# Nanobody mutations against a Fusibacter ribonuclease P protein

The target was the ribonuclease P protein component from Fusibacter.

Target sequence: MTFESLKKPSEFSKVYKRGKSFADKNIVVYYMPNHLNITRIGFSISKKVGNSVVRNRTRRLIRESFRTTFEGFDGYDLIFVARVRSNQADYHEIKRSLKYIFKRINIS

Starting nanobody, numbered sequentially along the chain: QVQLQESGGGLVQAGGSLRLSCAASGTIFRFANTGWYRQAPGKERELVASIDLFGDTDYADSVKGRFTISRDNAKNTVYLQMNSLKPEDTAVYYCAVEDMISVSSGNDLDYWGQGTQVTVSS

In silico complex, binder last:
Amino acid sequence: MTFESLKKPSEFSKVYKRGKSFADKNIVVYYMPNHLNITRIGFSISKKVGNSVVRNRTRRLIRESFRTTFEGFDGYDLIFVARVRSNQADYHEIKRSLKYIFKRINIS
Amino acid sequence: QVQLQESGGGLVQAGGSLRLSCAASGTIFRFANTGWYRQAPGKERELVASIDLFGDTDYADSVKGRFTISRDNAKNTVYLQMNSLKPEDTAVYYCAVEDMISVSSGNDLDYWGQGTQVTVSS
Repeated sequence: MTFESLKKPSEFSKVYKRGKSFADKNIVVYYMPNHLNITRIGFSISKKVGNSVVRNRTRRLIRESFRTTFEGFDGYDLIFVARVRSNQADYHEIKRSLKYIFKRINIS
Repeated sequence: QVQLQESGGGLVQAGGSLRLSCAASGTIFRFANTGWYRQAPGKERELVASIDLFGDTDYADSVKGRFTISRDNAKNTVYLQMNSLKPEDTAVYYCAVEDMISVSSGNDLDYWGQGTQVTVSS
């Protein structure tokens, strides 16, 4: 699946302020229609998750789990917020988190 | 452009209290991970307290129970309440906020204030 990045602070703020969210123990997903026929994604990863190596690993696991597992998010902006517990999660746990979350929000 | 302005520093006797404020323009503290850091002369800058977009806080062990971070979203301001101050708390205190775009892309940059001096006399 292909997607683009959110690139402006106003794009993040709009999703946080106007969008909906759903979470499990590892990840919060914020989401909102964008009217662009493309998928755009962003990440928020607190320094409480770990150092830069840990945070980059966490971001990569979420990004790759999303890219390889899902399709059909065109028209949505999504923000993946890593919760502190995600620093203990491997690829399979992150993938399971995303499957659970997206089943519940039912946009794909 | 993001600008951060700290205030509330000064000279205080041991056991006293100060409240630091950090007002922001060009970003919104409600949606960003924010923290207070301090640096004493000849020492590395260290995290003192942080608050995330969920309102969850974290503290350095040396200040737990004495310092409290809080956020006023209406004023776009973050505070550090410092009680039971000790001479070892003497430092320049800095406010910092994450750059959301850099964090999202994996570069993990922050914006920093100019700092405010806190001096605790014995």

All structures and mutation effects described here were computed, not measured.

## 1. L53M+S104A

L53M+S104A was predicted to be advantageous and became the baseline. In CDR2, Leu53 had rested against target Tyr16, and the longer, flexible Met reached Tyr30 as well. In CDR3, Ala104 kept the contact with target Phe12 and touched Ser44, giving up the packing and backbone hydrogen bond that Ser104 had made with target Phe43.

The binder also shifted. Its Ile28 met target Lys17, and its Asn33 and Ser50 formed hydrogen bonds to target Ser46 and Lys48, respectively. Binder Asp52 lost its salt bridge to target Lys48, while binder Phe31 and Ile101 left target Ser13 and Lys7. With so much moving, neither mutation could be credited alone.

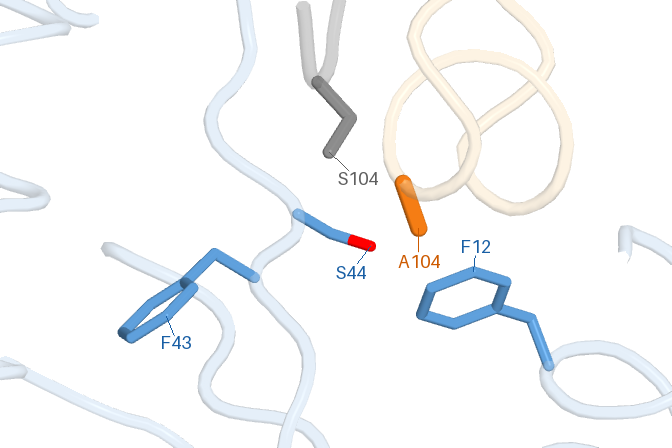
S104A near target Phe12, Phe43 and Ser44, with the old binder laid onto the new pose, the old side chain gray, the new one orange and target residues blue. Dashes in these pictures mark polar contacts in a single prediction; some don't hold up in repeat predictions, and the text doesn't count them.

## 2. L109E

The modelled interface improved with L109E, which was carried forward. Neither Leu nor Glu at this CDR3 position touched the target consistently, so direct contacts did not explain the gain. The target is rich in Lys and Arg, and an added negative charge may have suited it even at a distance.

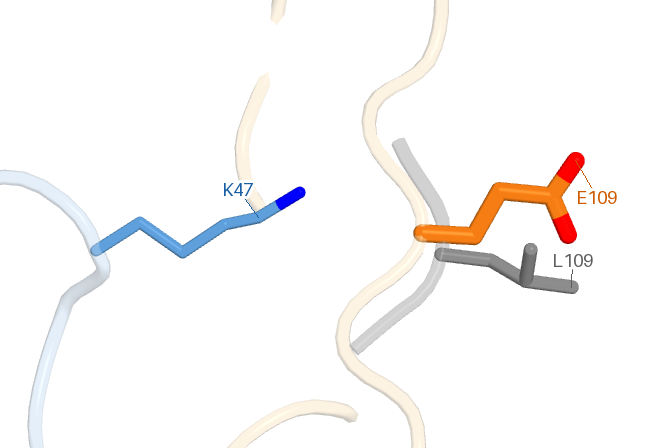
L109E with target Lys47.

## 3. N33V+D108E

N33V+D108E was predicted to be tolerated but brought no clear gain, so the baseline stood. In CDR1, Val33 replaced the hydrogen bond from Asn33 to target Ser46 with packing against Lys48. In CDR3, Glu108 kept the backbone hydrogen bond to target Lys47 and added a salt bridge to Arg55. Binder Glu98 and Met100 gained packing on target Lys47 and Ile45, while binder Ile28 left target Lys17. These gains and losses may have cancelled.

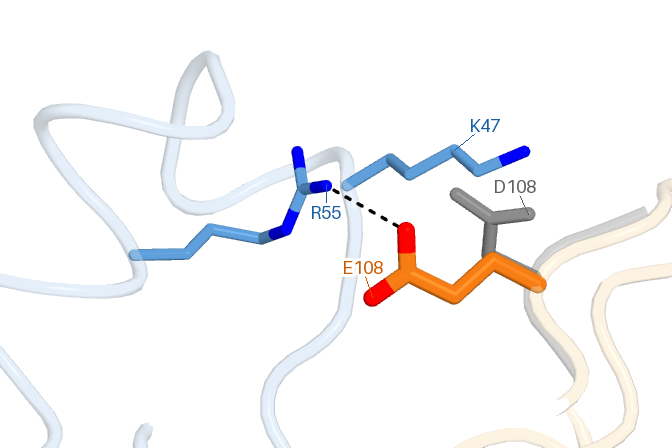
D108E with target Lys47 and Arg55.

## 4. E98Y

With E98Y, the modelled interface deteriorated sharply. Glu98 in CDR3 had packed against target Ser46 and hydrogen-bonded to both that residue and the Lys47 backbone. Tyr kept the backbone bond and lay against both residues, but lost the bond to Ser46. The ring was probably a poor substitute for a carboxylate beside this polar, positively charged loop.

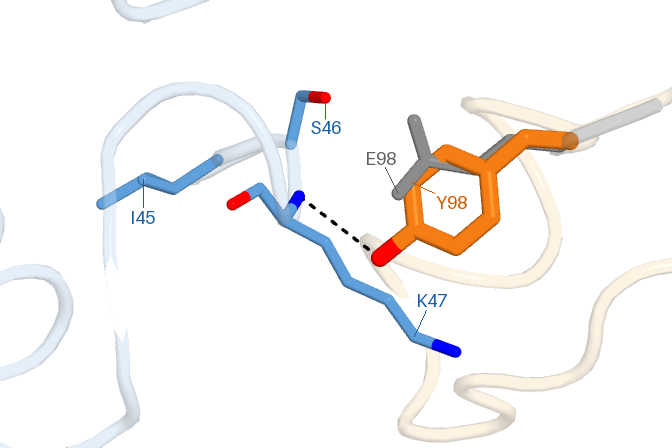
E98Y with target Ile45, Ser46 and Lys47.

## 5. A104P+S105G

A104P+S105G was predicted to be severely damaging. Binder Ala104 and Ser105 had together covered target Pro9, Phe12 and Ser44. In the shifted pose, Pro104 met target Arg59 instead, and Gly105 had no lasting contact.

Binder Phe31 left target Lys17, Phe54 left target Val81, and Asp56 lost its salt bridge to target Arg83. New contacts from binder Asp52, Met53 and Met100 to target Lys48, Val81 and Ile45, respectively, did not compensate. Rigid Pro beside flexible Gly may have reshaped CDR3.

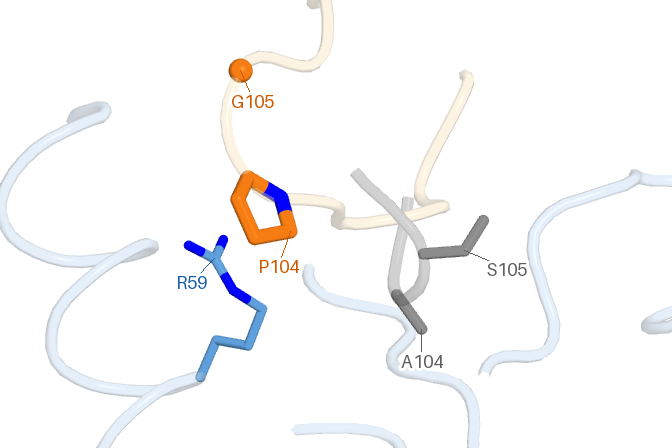
A104P+S105G with target Arg59, the old binder laid onto the new pose.

## 6. F31L

F31L caused a large deterioration in the modelled interface. Phe31 in CDR1 had lain against both Tyr16 and Lys17 on a target helix, whereas Leu reached only Tyr16. Binder Arg30 gained a hydrogen bond to the backbone of target Tyr16, without rescuing the mutant. Hydrophobicity alone seemed insufficient here, and the broad, flat ring probably mattered.

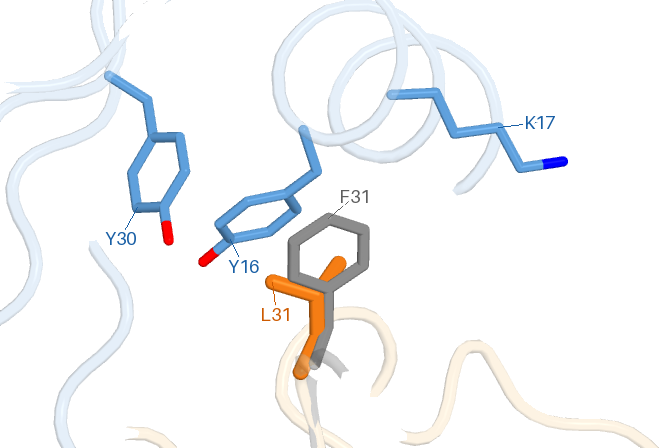
F31L with target Tyr16, Lys17 and Tyr30.

## 7. F54Y

The prediction for F54Y was damaging. Phe54 in CDR2 had covered Val28 and Val81 on the target's strands. Tyr kept Val28 and formed a hydrogen bond to target Tyr30, but lost Val81. Accommodating the hydroxyl may have drawn the ring away from a nonpolar patch that was worth more than the new bond.

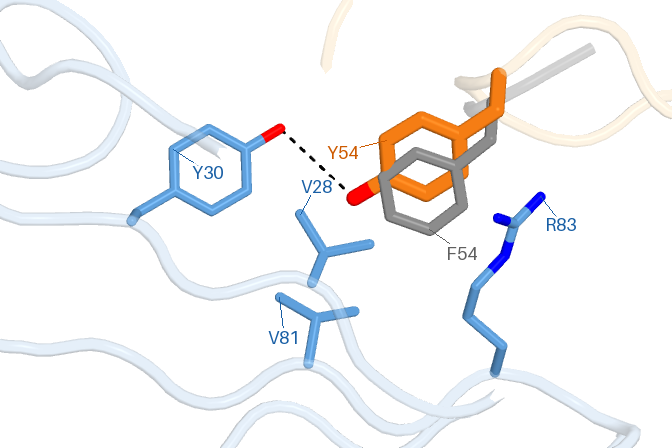
F54Y with target Val28, Tyr30, Val81 and Arg83.

## 8. E98D

E98D was predicted to be strongly damaging. Asp kept the charge and the contacts with target Ser46, but lost the hydrogen bond to the target Lys47 backbone. Binder Asn33 also lost its bond to target Ser46, and binder Phe54 left target Val81. A new salt bridge from binder Asp52 to target Arg83, and packing of binder Val103 on target Ser44 and Ile45, did not offset this. Together with E98Y, the result suggested that position 98 needed both the carboxylate and the reach of Glu.

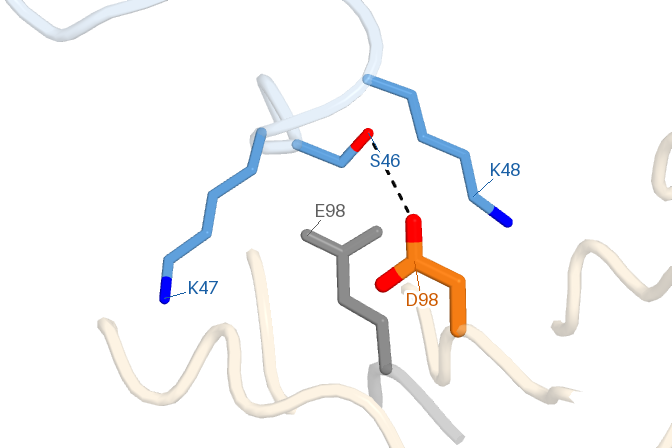
E98D with target Ser46, Lys47 and Lys48.

## 9. S105I

The modelled interface was essentially unchanged by S105I, which was not kept. Ile rested on target Pro9 and Phe12 just as Ser had, and binder Val103 picked up target Ser44 and Ile45. This CDR3 position apparently had room for a larger hydrophobic side chain but gained nothing from it.

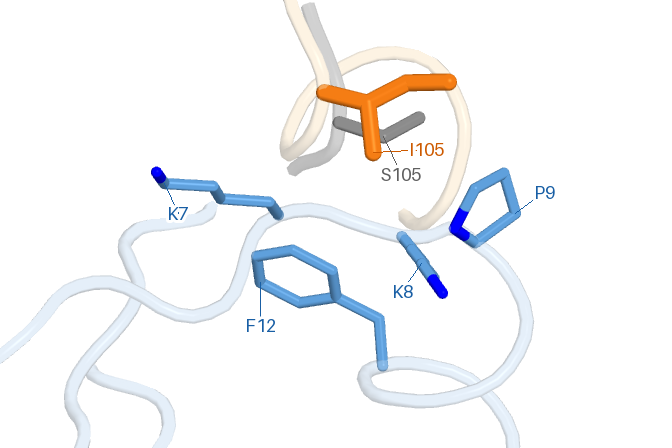
S105I with target Lys7, Lys8, Pro9 and Phe12.

## 10. F31P+S105K

For F31P+S105K, the modelled interface deteriorated drastically. The binder could not be placed reliably, so no new contacts could be read. Pro removed the ring that had covered target Tyr16 and Lys17, while Lys brought positive charge to the position facing target Pro9 and Phe12, close to Lys7 and Lys8. Either could have contributed.

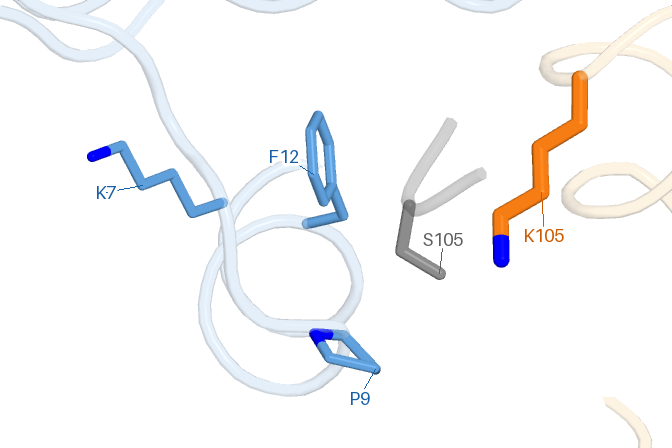
S105K with target Lys7, Pro9 and Phe12, the mutant laid onto the baseline's pose.

## 11. I28D

I28D was predicted to be advantageous, and it joined L53M, S104A and L109E in the baseline. Ile28 in CDR1 had packed against target Lys17, which Asp only grazed. No salt bridge appeared, so the contacts did not account for the gain. As with L109E, a general attraction to the basic target was a plausible cause.

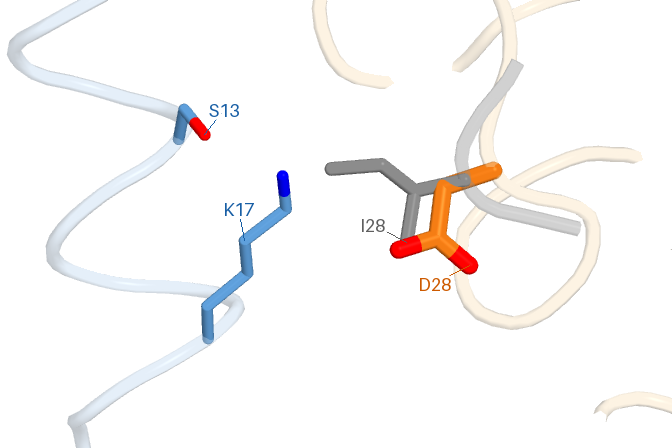
I28D with target Ser13 and Lys17.

## 12. F29L+S105A

F29L+S105A was tolerated in the prediction, and the baseline stayed as it was. Position 29 in CDR1 had no persistent target contact as either Phe or Leu. Ala105 preserved the packing on target Pro9 and Phe12, suggesting that the Ser hydroxyl was dispensable.

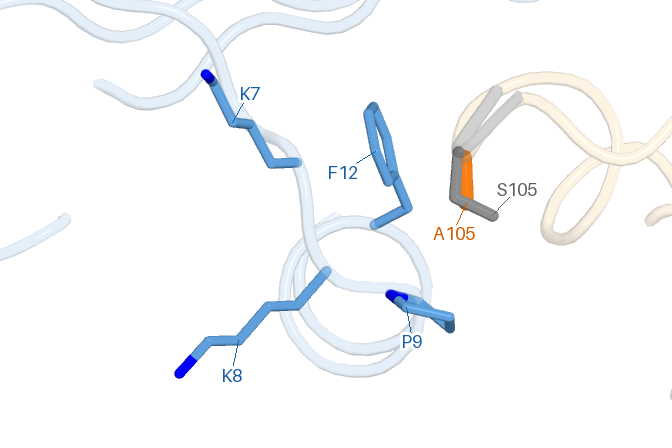
S105A with target Lys7, Lys8, Pro9 and Phe12.

## 13. N33D+D56Y

The modelled interface deteriorated greatly with N33D+D56Y. Binder Asp33 kept the hydrogen bond that Asn had made to target Ser46. In CDR2, Tyr56 replaced the salt bridge to target Arg83 with a hydrogen bond and packing. Losing that charge pair was a plausible cause, though an unfavorable charge at position 33 could not be excluded.

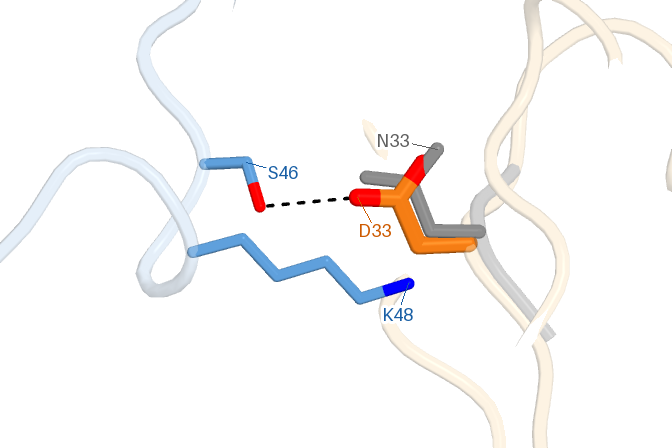
N33D with target Ser46 and Lys48.

## 14. D28Q

D28Q was predicted to be damaging. Gln, like Asp, made only glancing contact with target Lys17. Since Asp had now outperformed both a hydrophobic and a neutral polar residue, negative charge seemed the likeliest source of its advantage.

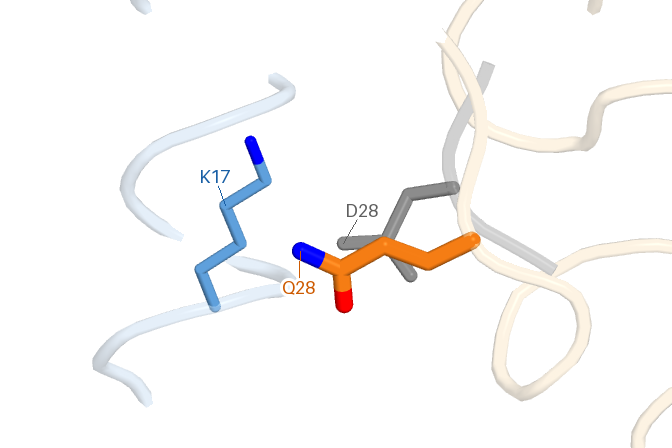
D28Q with target Lys17.

## 15. S105A

On its own, S105A left the modelled interface about the same and was not adopted. Ala again sat against target Pro9 and Phe12, as Ser did. The match with mutant 12 implied that F29L had also had little effect there.

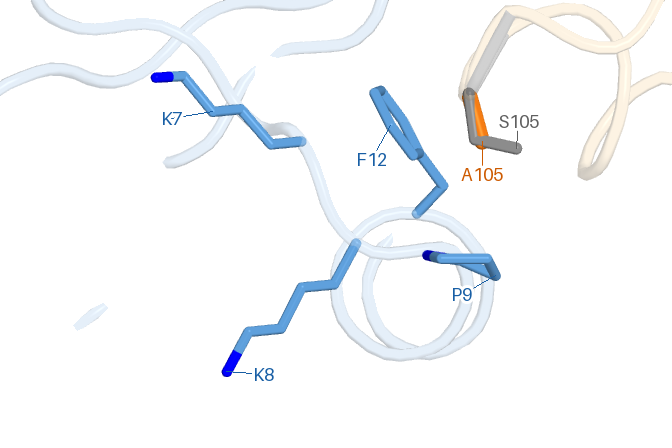
S105A alone, with target Lys7, Lys8, Pro9 and Phe12.

## 16. S50G+F54G

S50G+F54G was predicted to be highly damaging. In CDR2, Ser50 had only brushed target Lys48, whereas Phe54 had covered target Val28 and Val81. Neither Gly held a contact, and binder Ile101 also left target Pro9. Removing the ring probably cost the most, although two glycines could also have loosened the loop.

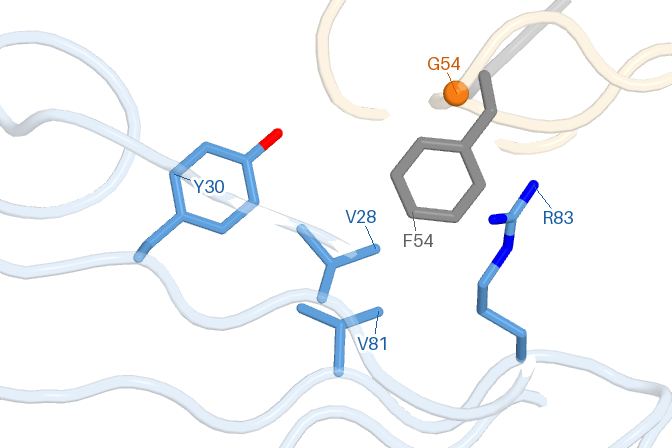
F54G with target Val28, Tyr30, Val81 and Arg83.

## 17. M53V+S105V

M53V+S105V made the modelled interface deteriorate. The short, branched Val53 lost the contacts that Met had made with target Tyr16 and Tyr30, while Val105 stayed on target Pro9 and Phe12. Binder Phe54 and Val103 gained packing on target Arg83 and Ile45, respectively. Because position 105 had accepted both Ala and Ile, the lost reach at position 53 was the likelier cause.

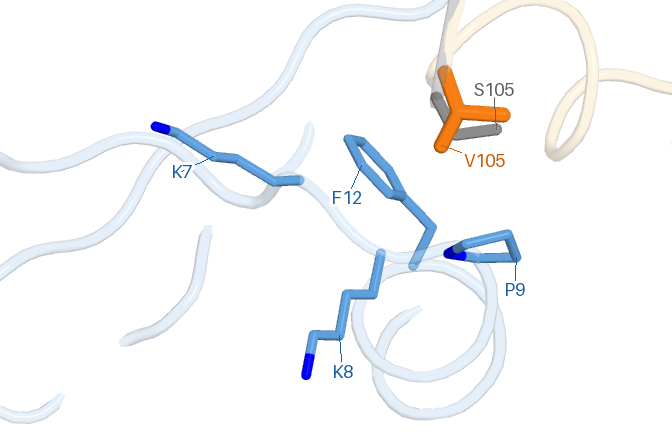
S105V with target Lys7, Lys8, Pro9 and Phe12.

## 18. R30Y+F31M

The predicted effect of R30Y+F31M was severely damaging. Binder Arg30 had scarcely reached target Lys17, and Tyr30 in its place packed against target Tyr16. Met31, however, kept neither of Phe31's contacts with target Tyr16 and Lys17. Binder Met53 also left target Tyr16, and binder Ser105 left target Pro9 and Phe12. A ring at position 30 apparently could not stand in for one at 31, though the two mutations were not separated.

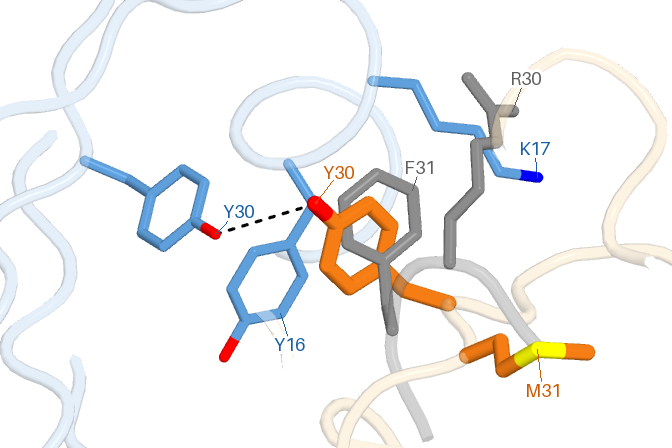
R30Y+F31M with target Tyr16, Lys17 and Tyr30.

## 19. F31H

F31H was predicted to be damaging. His stayed against target Tyr16 but lost Lys17. The penalty was milder than with Leu, which kept the same contact, suggesting that a flat ring helped but that the larger, less polar Phe fitted best.

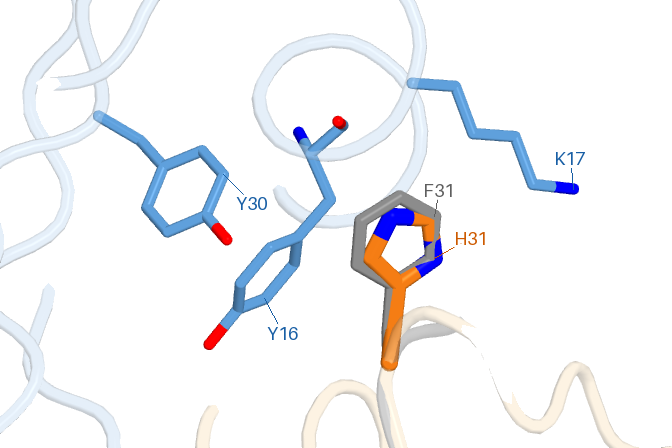
F31H with target Tyr16, Lys17 and Tyr30.

## The best design and what the target favored

Mutant 11, carrying I28D+L53M+S104A+L109E, was the best overall. Its interface was confidently modelled and was predicted to be far better than that of the starting nanobody.

Final sequence: QVQLQESGGGLVQAGGSLRLSCAASGTDFRFANTGWYRQAPGKERELVASIDMFGDTDYADSVKGRFTISRDNAKNTVYLQMNSLKPEDTAVYYCAVEDMISVASGNDEDYWGQGTQVTVSS

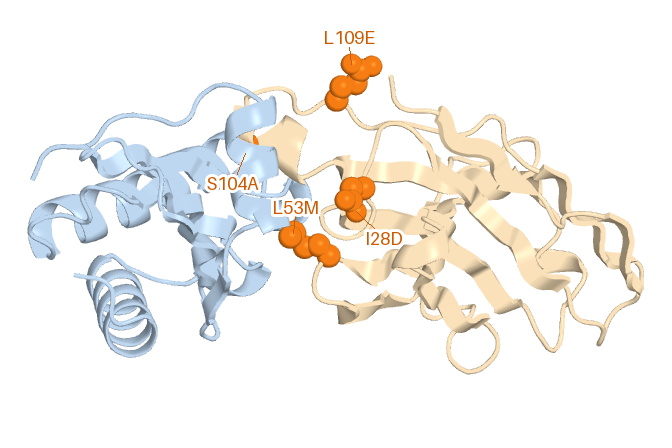
The whole final complex, with the target pale blue, the binder pale orange and the side chains that differ from the start as orange spheres.

The predictions favored nonpolar side chains over the target's helix and strands. Binder position 31 did best with Phe against target Tyr16 and Lys17, and position 54 with Phe across target Val28 and Val81. Position 53 appeared to need a long side chain such as Met to span target Tyr16 and Tyr30. In CDR3, Ala104 lay on target Phe12 and Ser44, while position 105 accepted Ser, Ala or Ile against target Pro9 and Phe12. Binder Met100, on target Ser44 and Ser46, and Ile101, on target Pro9, Ser13 and Tyr16, also supported the interface but were never varied.

Around the target's polar and basic residues, the predictions favored hydrogen bonding and negative charge. Binder Glu98 engaged target Ser46 and the Lys47 backbone, with binder Asn33 also bonding to Ser46. Binder Asp56, Asp108 and Asp110 paired with target Arg83, Arg55 and Lys47, respectively. Acidic residues at binder positions 28 and 109 helped even without firm contacts.

The changes to avoid, according to the predictions, were replacing Phe31 or Phe54 and making Glu98 shorter or aromatic, even when the substitution looked conservative. Neutralizing Asp28 was also unfavorable. On the weaker evidence of paired mutations, so were shortening Met53, removing the charge of Asp56, and placing Pro and Gly at positions 104 and 105.